A histidine on a loop marks this binding site, with nonpolar side chains and several arginines making up much of the surrounding surface. The target is a symmetrical bis(5'-nucleosyl)-tetraphosphatase from unclassified Bacillota, or possibly one domain of it.

Target sequence: MVRDDLLDSIRRELKRSLPPERYLHSLRVEEESRRLAEKYGADVHVSGLAGLLHDCARDLPDDEVLELALRSPCSRLTERLLKNPVLLHGPAGAVLAREKYGVEDVRALQAISVHTLGSTEMTAEDKVVCLADYIEAGRDFPGVDRLRALAEQDLDLALASALGCTIACLVEAGHEVAIETVLARNHLISVTDKTNCKAGDPPARELGEIAG

Starting design, a 75-residue minibinder: MKPFGYKTFSELREFIIRQEKYAKAFFKNDPEGYERFRALYEEIKDNDDEDDDELYDEMREVAEDFNEAMFDFLF

Predicted complex (target, then binder):
Amino acid sequence: MVRDDLLDSIRRELKRSLPPERYLHSLRVEEESRRLAEKYGADVHVSGLAGLLHDCARDLPDDEVLELALRSPCSRLTERLLKNPVLLHGPAGAVLAREKYGVEDVRALQAISVHTLGSTEMTAEDKVVCLADYIEAGRDFPGVDRLRALAEQDLDLALASALGCTIACLVEAGHEVAIETVLARNHLISVTDKTNCKAGDPPARELGEIAG
Amino acid sequence: MKPFGYKTFSELREFIIRQEKYAKAFFKNDPEGYERFRALYEEIKDNDDEDDDELYDEMREVAEDFNEAMFDFLF
């Protein structure tokens, strides 16, 4: 289905366009996105493609990032986000992926667009790409091994925990936190905690036997 | 709280000390930035001379570099 020569063309152009370490990071996010997609039943090609291109606009000048992001159909731009162009490289990257790299699959474009801040309406592909950015093999920050262990068990909880790491870092540094990331994290938490909300008449032992 | 615009000597020192655990990861692609952060961390972890203006200026520069590295890592 997906042409390997298109992917090779994308990798070649991306290597010319990104600093070496950003390019290597992009390759590792592609690989981790494919692995998570196989594990959780997301589309492997869509997830890999979006992972490869997720940072394609990351190192562009701020005014170019902003211009691209304003043309994105996949994001909701607030005045606060427009004042912080680094937070817009996801939406900008989706536009660039379409226009420069020839990506037509809207699922891949959406995964690129939402990867930076998360969303309350993430598909499985969106989730695996967003999580892969935190746990790809080159990441070596405090807590990454815990995230990797969670990623083997529960996609939503692992991603909620990863977004939580970003929130915690920003709060500890005294910086503003994007409300979108907070909403995404809280949504993922609420989805994973649904097993105990049933009304009715459960057997007494079943309440005490909920396994992680 | 603003990271660097209103910080006193003690606040900058505490910030750098608290962030040391992330520095290796955040500066992965900037080894010279990491070495500057490490050298400053080692100098300040036992030194709280609030009248040292040169040290204060160095802490501000390193904290700004750290903030850029953090944003590059997170976003």
């Amino acid at each position: 289905m997906v042409r390997d020569d298109l992917l090779d063309s994308i990798r070649r152009e991306l290597k010319r366009s990104l600093p070496p370490e950003r390019y290597l990071h992009s390759l590792r996010v592609e690989e981790e996105s494919r692995r998570l997609a196989e594990k959780y039943g997301a589309d492997v090609h869509v997830s890999g493609l979006a992972g490869l291109l997720h940072d394609c606009a990351r190192d562009l000048p701020d005014d170019e990032v902003l211009e691209l992001a304003l043309r994105s159909p996949c994001s909701r731009l607030t005045e606060r986000l427009l004042k912080n162009p680094v937070l817009l490289h996801g939406p900008a990257g989706a536009v660039l992926a379409r226009e420069k790299y020839g990506v037509e699959d809207v699922r891949a474009l959406q995964a690129i667009s939402v990867h930076t801040l998360g969303s309350t309406e993430m598909t499985a592909e969106d989730k695996v790409v967003c999580l892969a950015d935190y746990i790809e093999a080159g990441r070596d920050f405090p807590g990454v091994d815990r995230l990797r262990a969670l990623a083997e068990q529960d996609l939503d909880l692992a991603l909620a925990s990863a977004l939580g790491c970003t929130i915690a870092c920003l709060v500890e540094a005294g910086h503003e936190v994007a409300i979108e990331t907070v909403l995404a994290r809280n949504h993922l938490i609420s989805v994973t905690d649904k097993t105990n909300c049933k009304a009715g008449d459960p057997p007494a032992r079943e309440l005490g036997e909920i396994a992680g | 709280m603003k990271p660097f615009g209103y910080k006193t000597f003690s606040e900058l020192r505490e910030f750098i000390i608290r962030q040391e655990k992330y520095a290796k990861a955040f500066f992965k692609n900037d080894p010279e930035g990491y070495e500057r952060f490490r050298a400053l961390y080692e100098e300040i972890k036992d030194n709280d001379d609030e009248d040292d203006d040169e040290l204060y200026d160095e802490m501000r520069e390193v904290a700004e570099d750290f903030n850029e590295a953090m944003f590059d890592f997170l976003f």

Every structure and outcome here is computed, with no measured affinity behind it. Each mutant of the binder is built on and compared with the baseline, the best design so far.

Does K7M/L12R, which replaces a loop lysine and a helix 1 leucine with no steady target contacts, reduce predicted affinity? No, it leaves it about as is, and the starting design remains the baseline. Neither new side chain engages the target. Elsewhere, binder Arg18 loses its salt bridge to target Glu172 while binder Gln19 gains a hydrogen bond to that residue's backbone, so small shifts may cancel.

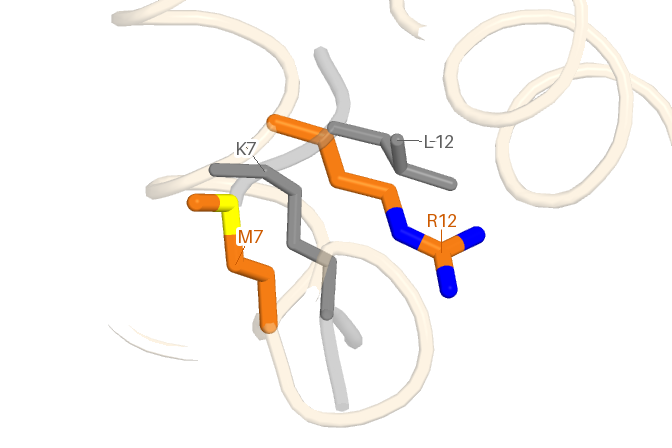
K7M/L12R, with old side chains gray and new ones orange; target residues, blue in close-ups, are too distant to draw here. Each close-up shows one of several predicted models, with close polar atoms joined by dashes; the text counts only contacts that most of the models share.

Binder Phe15 rests on target Ala173, and binder Phe73 on target Arg139 and Phe141. Is F15L/F73M predicted to enhance affinity, reduce it or leave it alone? To reduce it. Leu15 makes no steady contact, while Met73 keeps Phe141 but trades packing on Arg139 for a backbone hydrogen bond. Losing either ring's broad surface could be responsible.

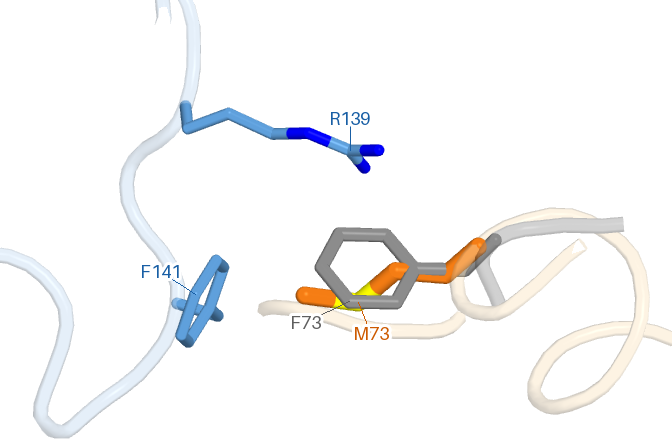
F73M beside target Arg139 and Phe141.

Binder Met1 has no steady partner, and binder Asn29 lies against target Glu21. Is modelled binding stronger or weaker with M1G/N29R? Weaker. Gly1 stays free, and Arg29 still meets Glu21 but brings positive charge close to target Arg22. Repulsion is a plausible cause, though the two mutations are not separated.

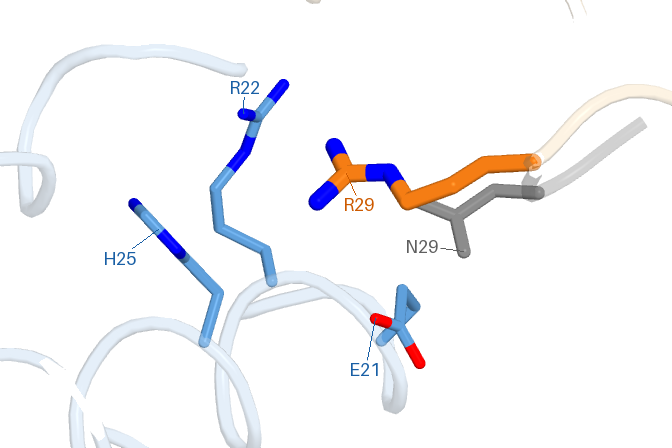
N29R with target Glu21, Arg22 and His25.

Binder Pro3 touches target His175, and binder Arg18 forms a salt bridge and a hydrogen bond with target Glu172. What is the computed verdict on P3N/R18S? About neutral, and the baseline stands. Neither Asn3 nor Ser18 holds a steady contact, which suggests that the old interactions contribute little. Salt bridges often gain little over the same charges dissolved in water.

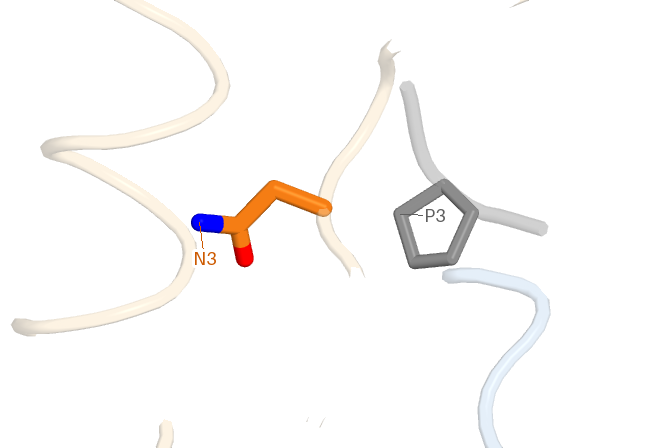
P3N, with the old binder laid onto the new pose and no target residue near enough to draw.

Binder Gln19 only grazes target Glu172. The binder's terminal Phe75 nestles among target Leu87, Thr116, Thr166 and Leu170, its backbone hydrogen-bonded to target Arg58 and His89. Does Q19H/F75L loosen the predicted hold? Yes, the hold is reduced. His19 gains a hydrogen bond to Glu172, and Leu75 keeps the backbone bonds but loses Thr166 and Leu170. Leucine may be too small to span this pocket.

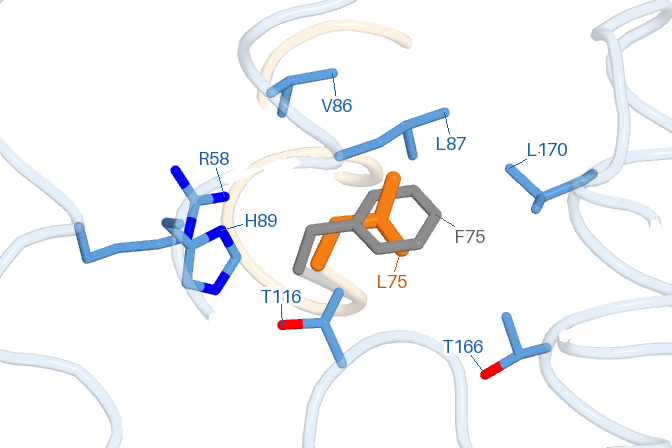
F75L among target Arg58, Leu87, His89, Thr116, Thr166 and Leu170.

Binder Met70 leans on target Ala173, and binder Phe75 occupies the pocket just described. After M70D/F75Y, is the binder expected to attach better? No, far less well. No reliable pose emerges, so contacts cannot explain the result. Burying either a carboxylate or an extra hydroxyl against nonpolar surface could be costly.

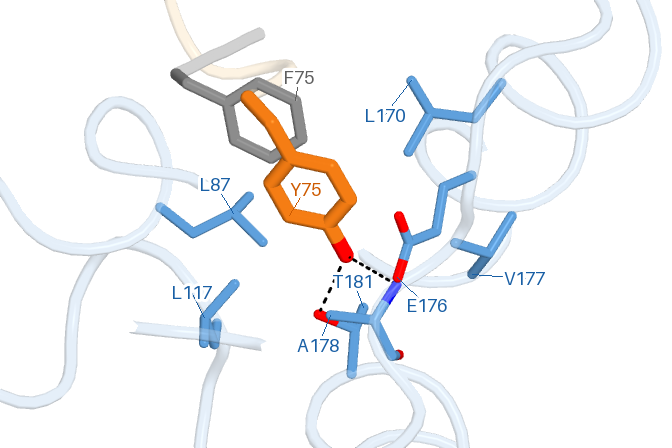
F75Y with target residues including Leu87, Leu117 and Leu170.

Does F15L/Y22L, which removes the binder rings lying on target Ala173 and Pro142 respectively, reduce predicted affinity? Yes, it does. Leu15 still reaches Ala173 this time, but Leu22 leaves Pro142 for target Leu207. Aromatic rings stack well on proline, so that loss may matter, although F15L is also common to this mutant and an earlier weaker one.

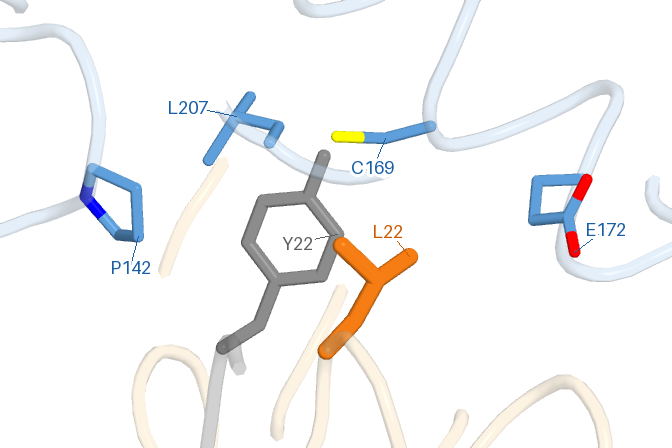
Y22L with target Pro142, Cys169, Glu172 and Leu207.

Binder Phe15 contacts target Ala173, and binder Asn67 hydrogen-bonds to target His175. Is F15W/N67D computed to be affinity-enhancing, affinity-reducing or neutral? Affinity-enhancing, and both mutations enter the baseline. Trp15 keeps the packing and adds a hydrogen bond to the Ala173 backbone, which a phenyl ring cannot donate. Asp67 keeps the bond to His175 and now also packs against it. Either mutation, or both, may supply the gain.

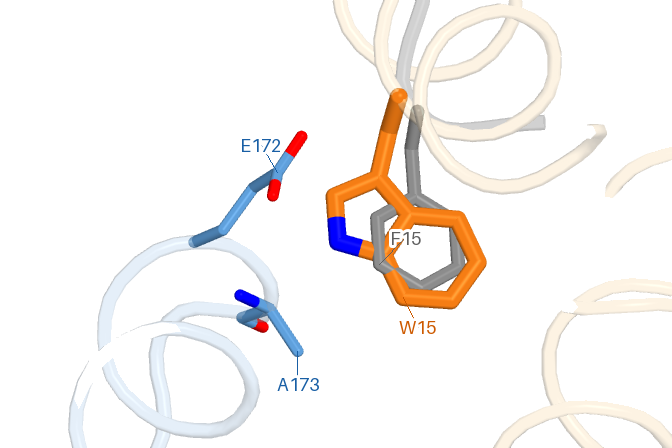
F15W beside target Glu172 and Ala173.

In this baseline, binder Lys21 touches target Pro142 and pairs with target Glu172, while binder Phe71 covers target Leu170 and His175. Is predicted binding stronger or weaker with K21F/F71N? Weaker. Phe21 keeps Pro142 without the salt bridge, and Asn71 gives up both packing partners, making only a backbone hydrogen bond to target Arg58. The lost nonpolar cover is a likely cost.

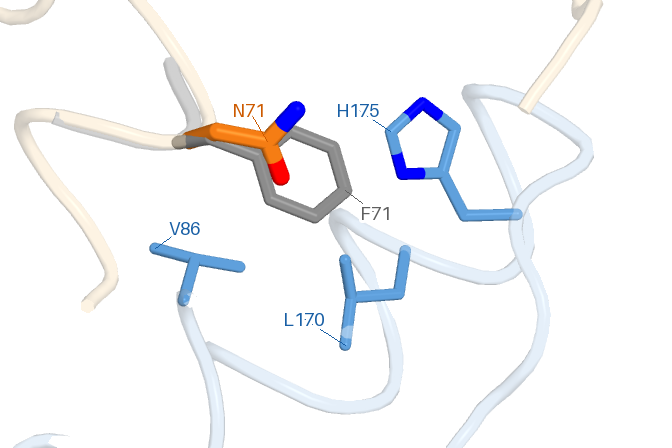
F71N with target Val86, Leu170 and His175.

Binder Asp72 forms salt bridges with target Arg22 and Arg58, close to the like charge of target Asp59. Its neighbour Phe73 lies on target Arg139 and Phe141. What is the modelled verdict on D72E/F73M? Detrimental. Glu72 has the same charge partners, while Met73 retains only Arg139. Both mutants carrying Met73 fare worse, hinting that a flexible chain replaces this ring poorly.

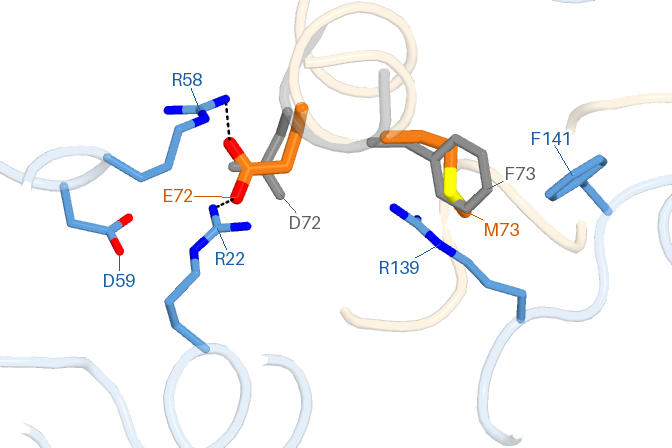
D72E/F73M with target Arg22, Arg58, Asp59, Arg139 and Phe141.

Binder Met1 now touches target Asn84, and binder Phe75 sits against target Leu87, Thr116 and Leu170. Does M1Q/F75A reduce the predicted hold? Yes, greatly. Gln1 has no steady contact. Ala75 merely rests on target Arg58, losing the pocket contacts and the backbone bonds to target Arg58 and His89. A large side chain probably both fills the pocket and positions the binder's terminus.

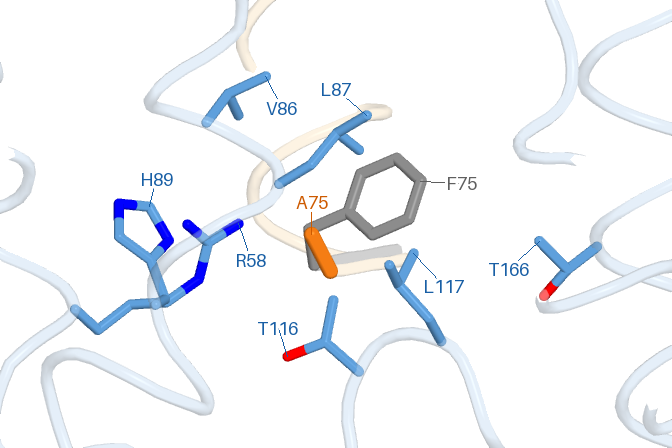
F75A among target residues including Arg58, Leu87, His89 and Thr116.

Binder Asp67 bonds to target His175, and binder Phe73 meets target Arg139 and Phe141. After D67G/F73Y, is the binder expected to attach better? No, less well. Tyr73 keeps both partners and adds a backbone hydrogen bond to Arg139, whereas Gly67 hardly reaches His175. The missing bond, or glycine's tendency to loosen a helix, seems the likelier cause.

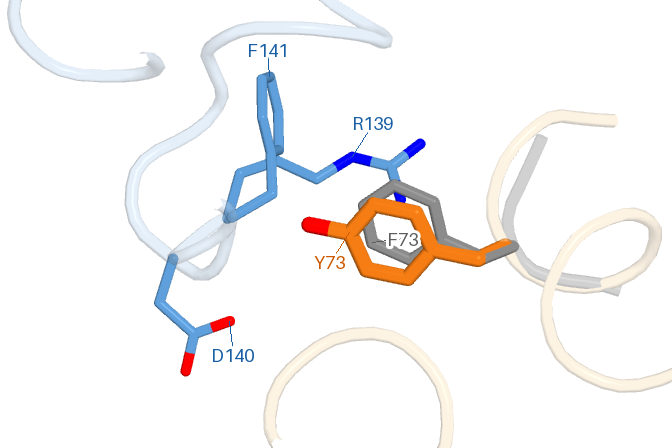
F73Y beside target Arg139, Asp140 and Phe141.

Binder Leu12 has no steady target contact, while binder Lys21 meets target Pro142 and Glu172. Does L12R/K21Y reduce predicted affinity? No, it raises it, and both mutations join the baseline. Arg12 stays off the target, and Tyr21 lies on Pro142 without the salt bridge. Binder Gln19, Met70 and Phe75 gain contacts with target Glu172, His175 and Thr166 respectively. A ring on proline may help, since L12R was earlier part of a neutral pair. If so, F71N may have masked a similar benefit from Phe21.

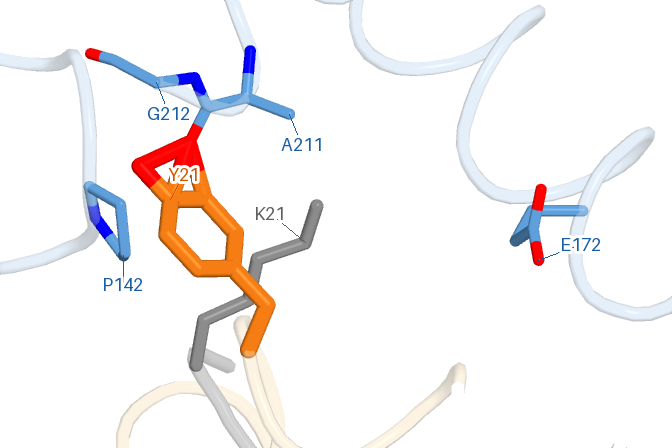
K21Y with target Pro142, Glu172, Ala211 and Gly212.

Binder Gln19 now bonds to the backbone of target Glu172 and touches target Ala173, while binder Tyr22 spans target Pro142 and Cys169. Is computed binding stronger or weaker with Q19S/Y22M? Much weaker. Ser19 has no steady contact, Met22 keeps only Pro142, and binder Trp15 loses its hydrogen bond to Ala173. These helix 1 residues appear to support one another's fit.

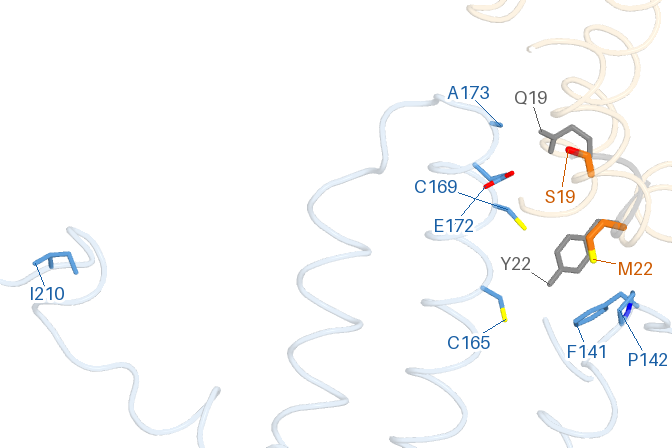
Q19S/Y22M with target residues including Pro142, Cys169, Glu172 and Ala173.

Binder Phe4, in a loop, has no steady partner, and binder Phe71 covers target Leu170 and His175. What is the predicted verdict on F4M/F71M? Detrimental. Met4 remains free, and Met71 only brushes target Arg58, Val86, Leu170 and His175. Being nonpolar seems insufficient at position 71, where the ring's flat shape probably matters.

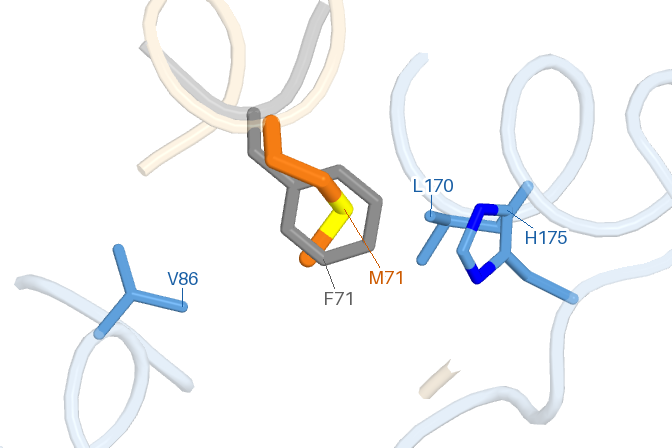
F71M beside target Val86, Leu170 and His175.

Y56A/F71M pairs the same replacement of Phe71 with the loss of a helix 3 tyrosine that has no steady target contact. Does it loosen the modelled hold? Yes, by a large margin. Met71 again makes only glancing contacts, and Ala56 has no steady ones. Binder Gln19 loses its bond to target Glu172, and binder Asp67 its packing on target His175. Direct contacts at position 56 cannot explain the larger drop; the tyrosine may support the binder's own fold.

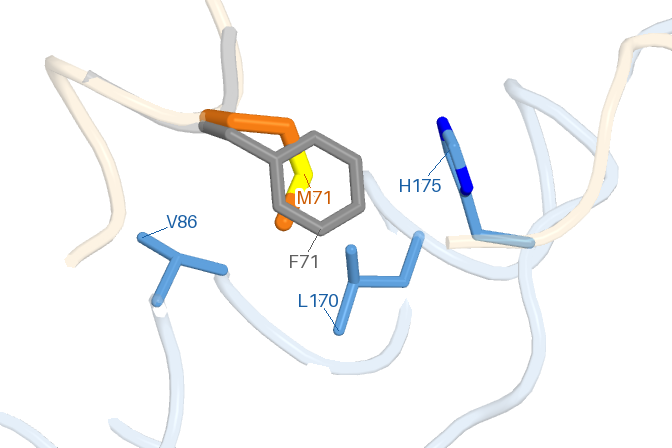
F71M in the Y56A/F71M mutant, with target Val86, Leu170 and His175.

The best design overall carries L12R/F15W/K21Y/N67D. It has a confidently modelled interface and is predicted to bind far better than the start.

Final sequence: MKPFGYKTFSERREWIIRQEYYAKAFFKNDPEGYERFRALYEEIKDNDDEDDDELYDEMREVAEDFDEAMFDFLF

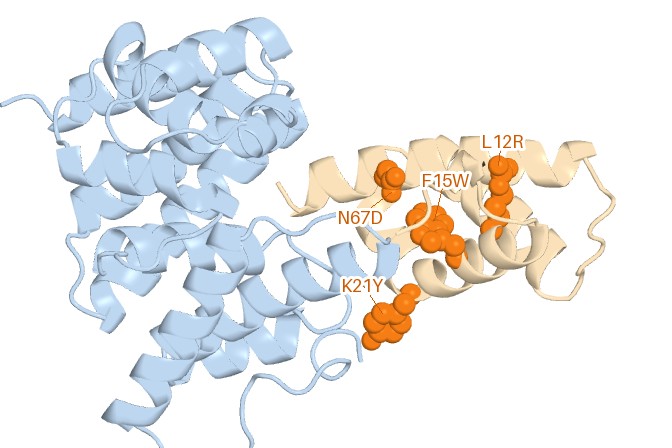
The final complex, with the target pale blue, the binder pale orange and side chains that differ from the start as orange spheres.

The predictions favor a binder with two aromatic clusters, though paired mutations make each position's role an inference. At the binder's C-terminal end, they favor Phe75 in the pocket lined by target Leu87, Thr116, Thr166 and Leu170, Phe71 over target Leu170 and His175, and a ring at 73 against target Arg139 and Phe141. Around these, binder Asp72 pairs with target Arg22 and Arg58, binder Asp67 bonds to target His175, and binder Met70 adds nonpolar packing.

On binder helix 1, they favor Trp15 and Gln19 donating hydrogen bonds to the target backbone at Ala173 and Glu172, with tyrosines at 21 and 22 against target Pro142. Salt bridges to target Glu172 appear dispensable. The predictions disfavor replacing interface rings with smaller or flexible side chains, combining Asp70 with Tyr75, placing positive charge near target Arg22, putting glycine at 67, and trimming binder Tyr56 merely because it lacks a target contact.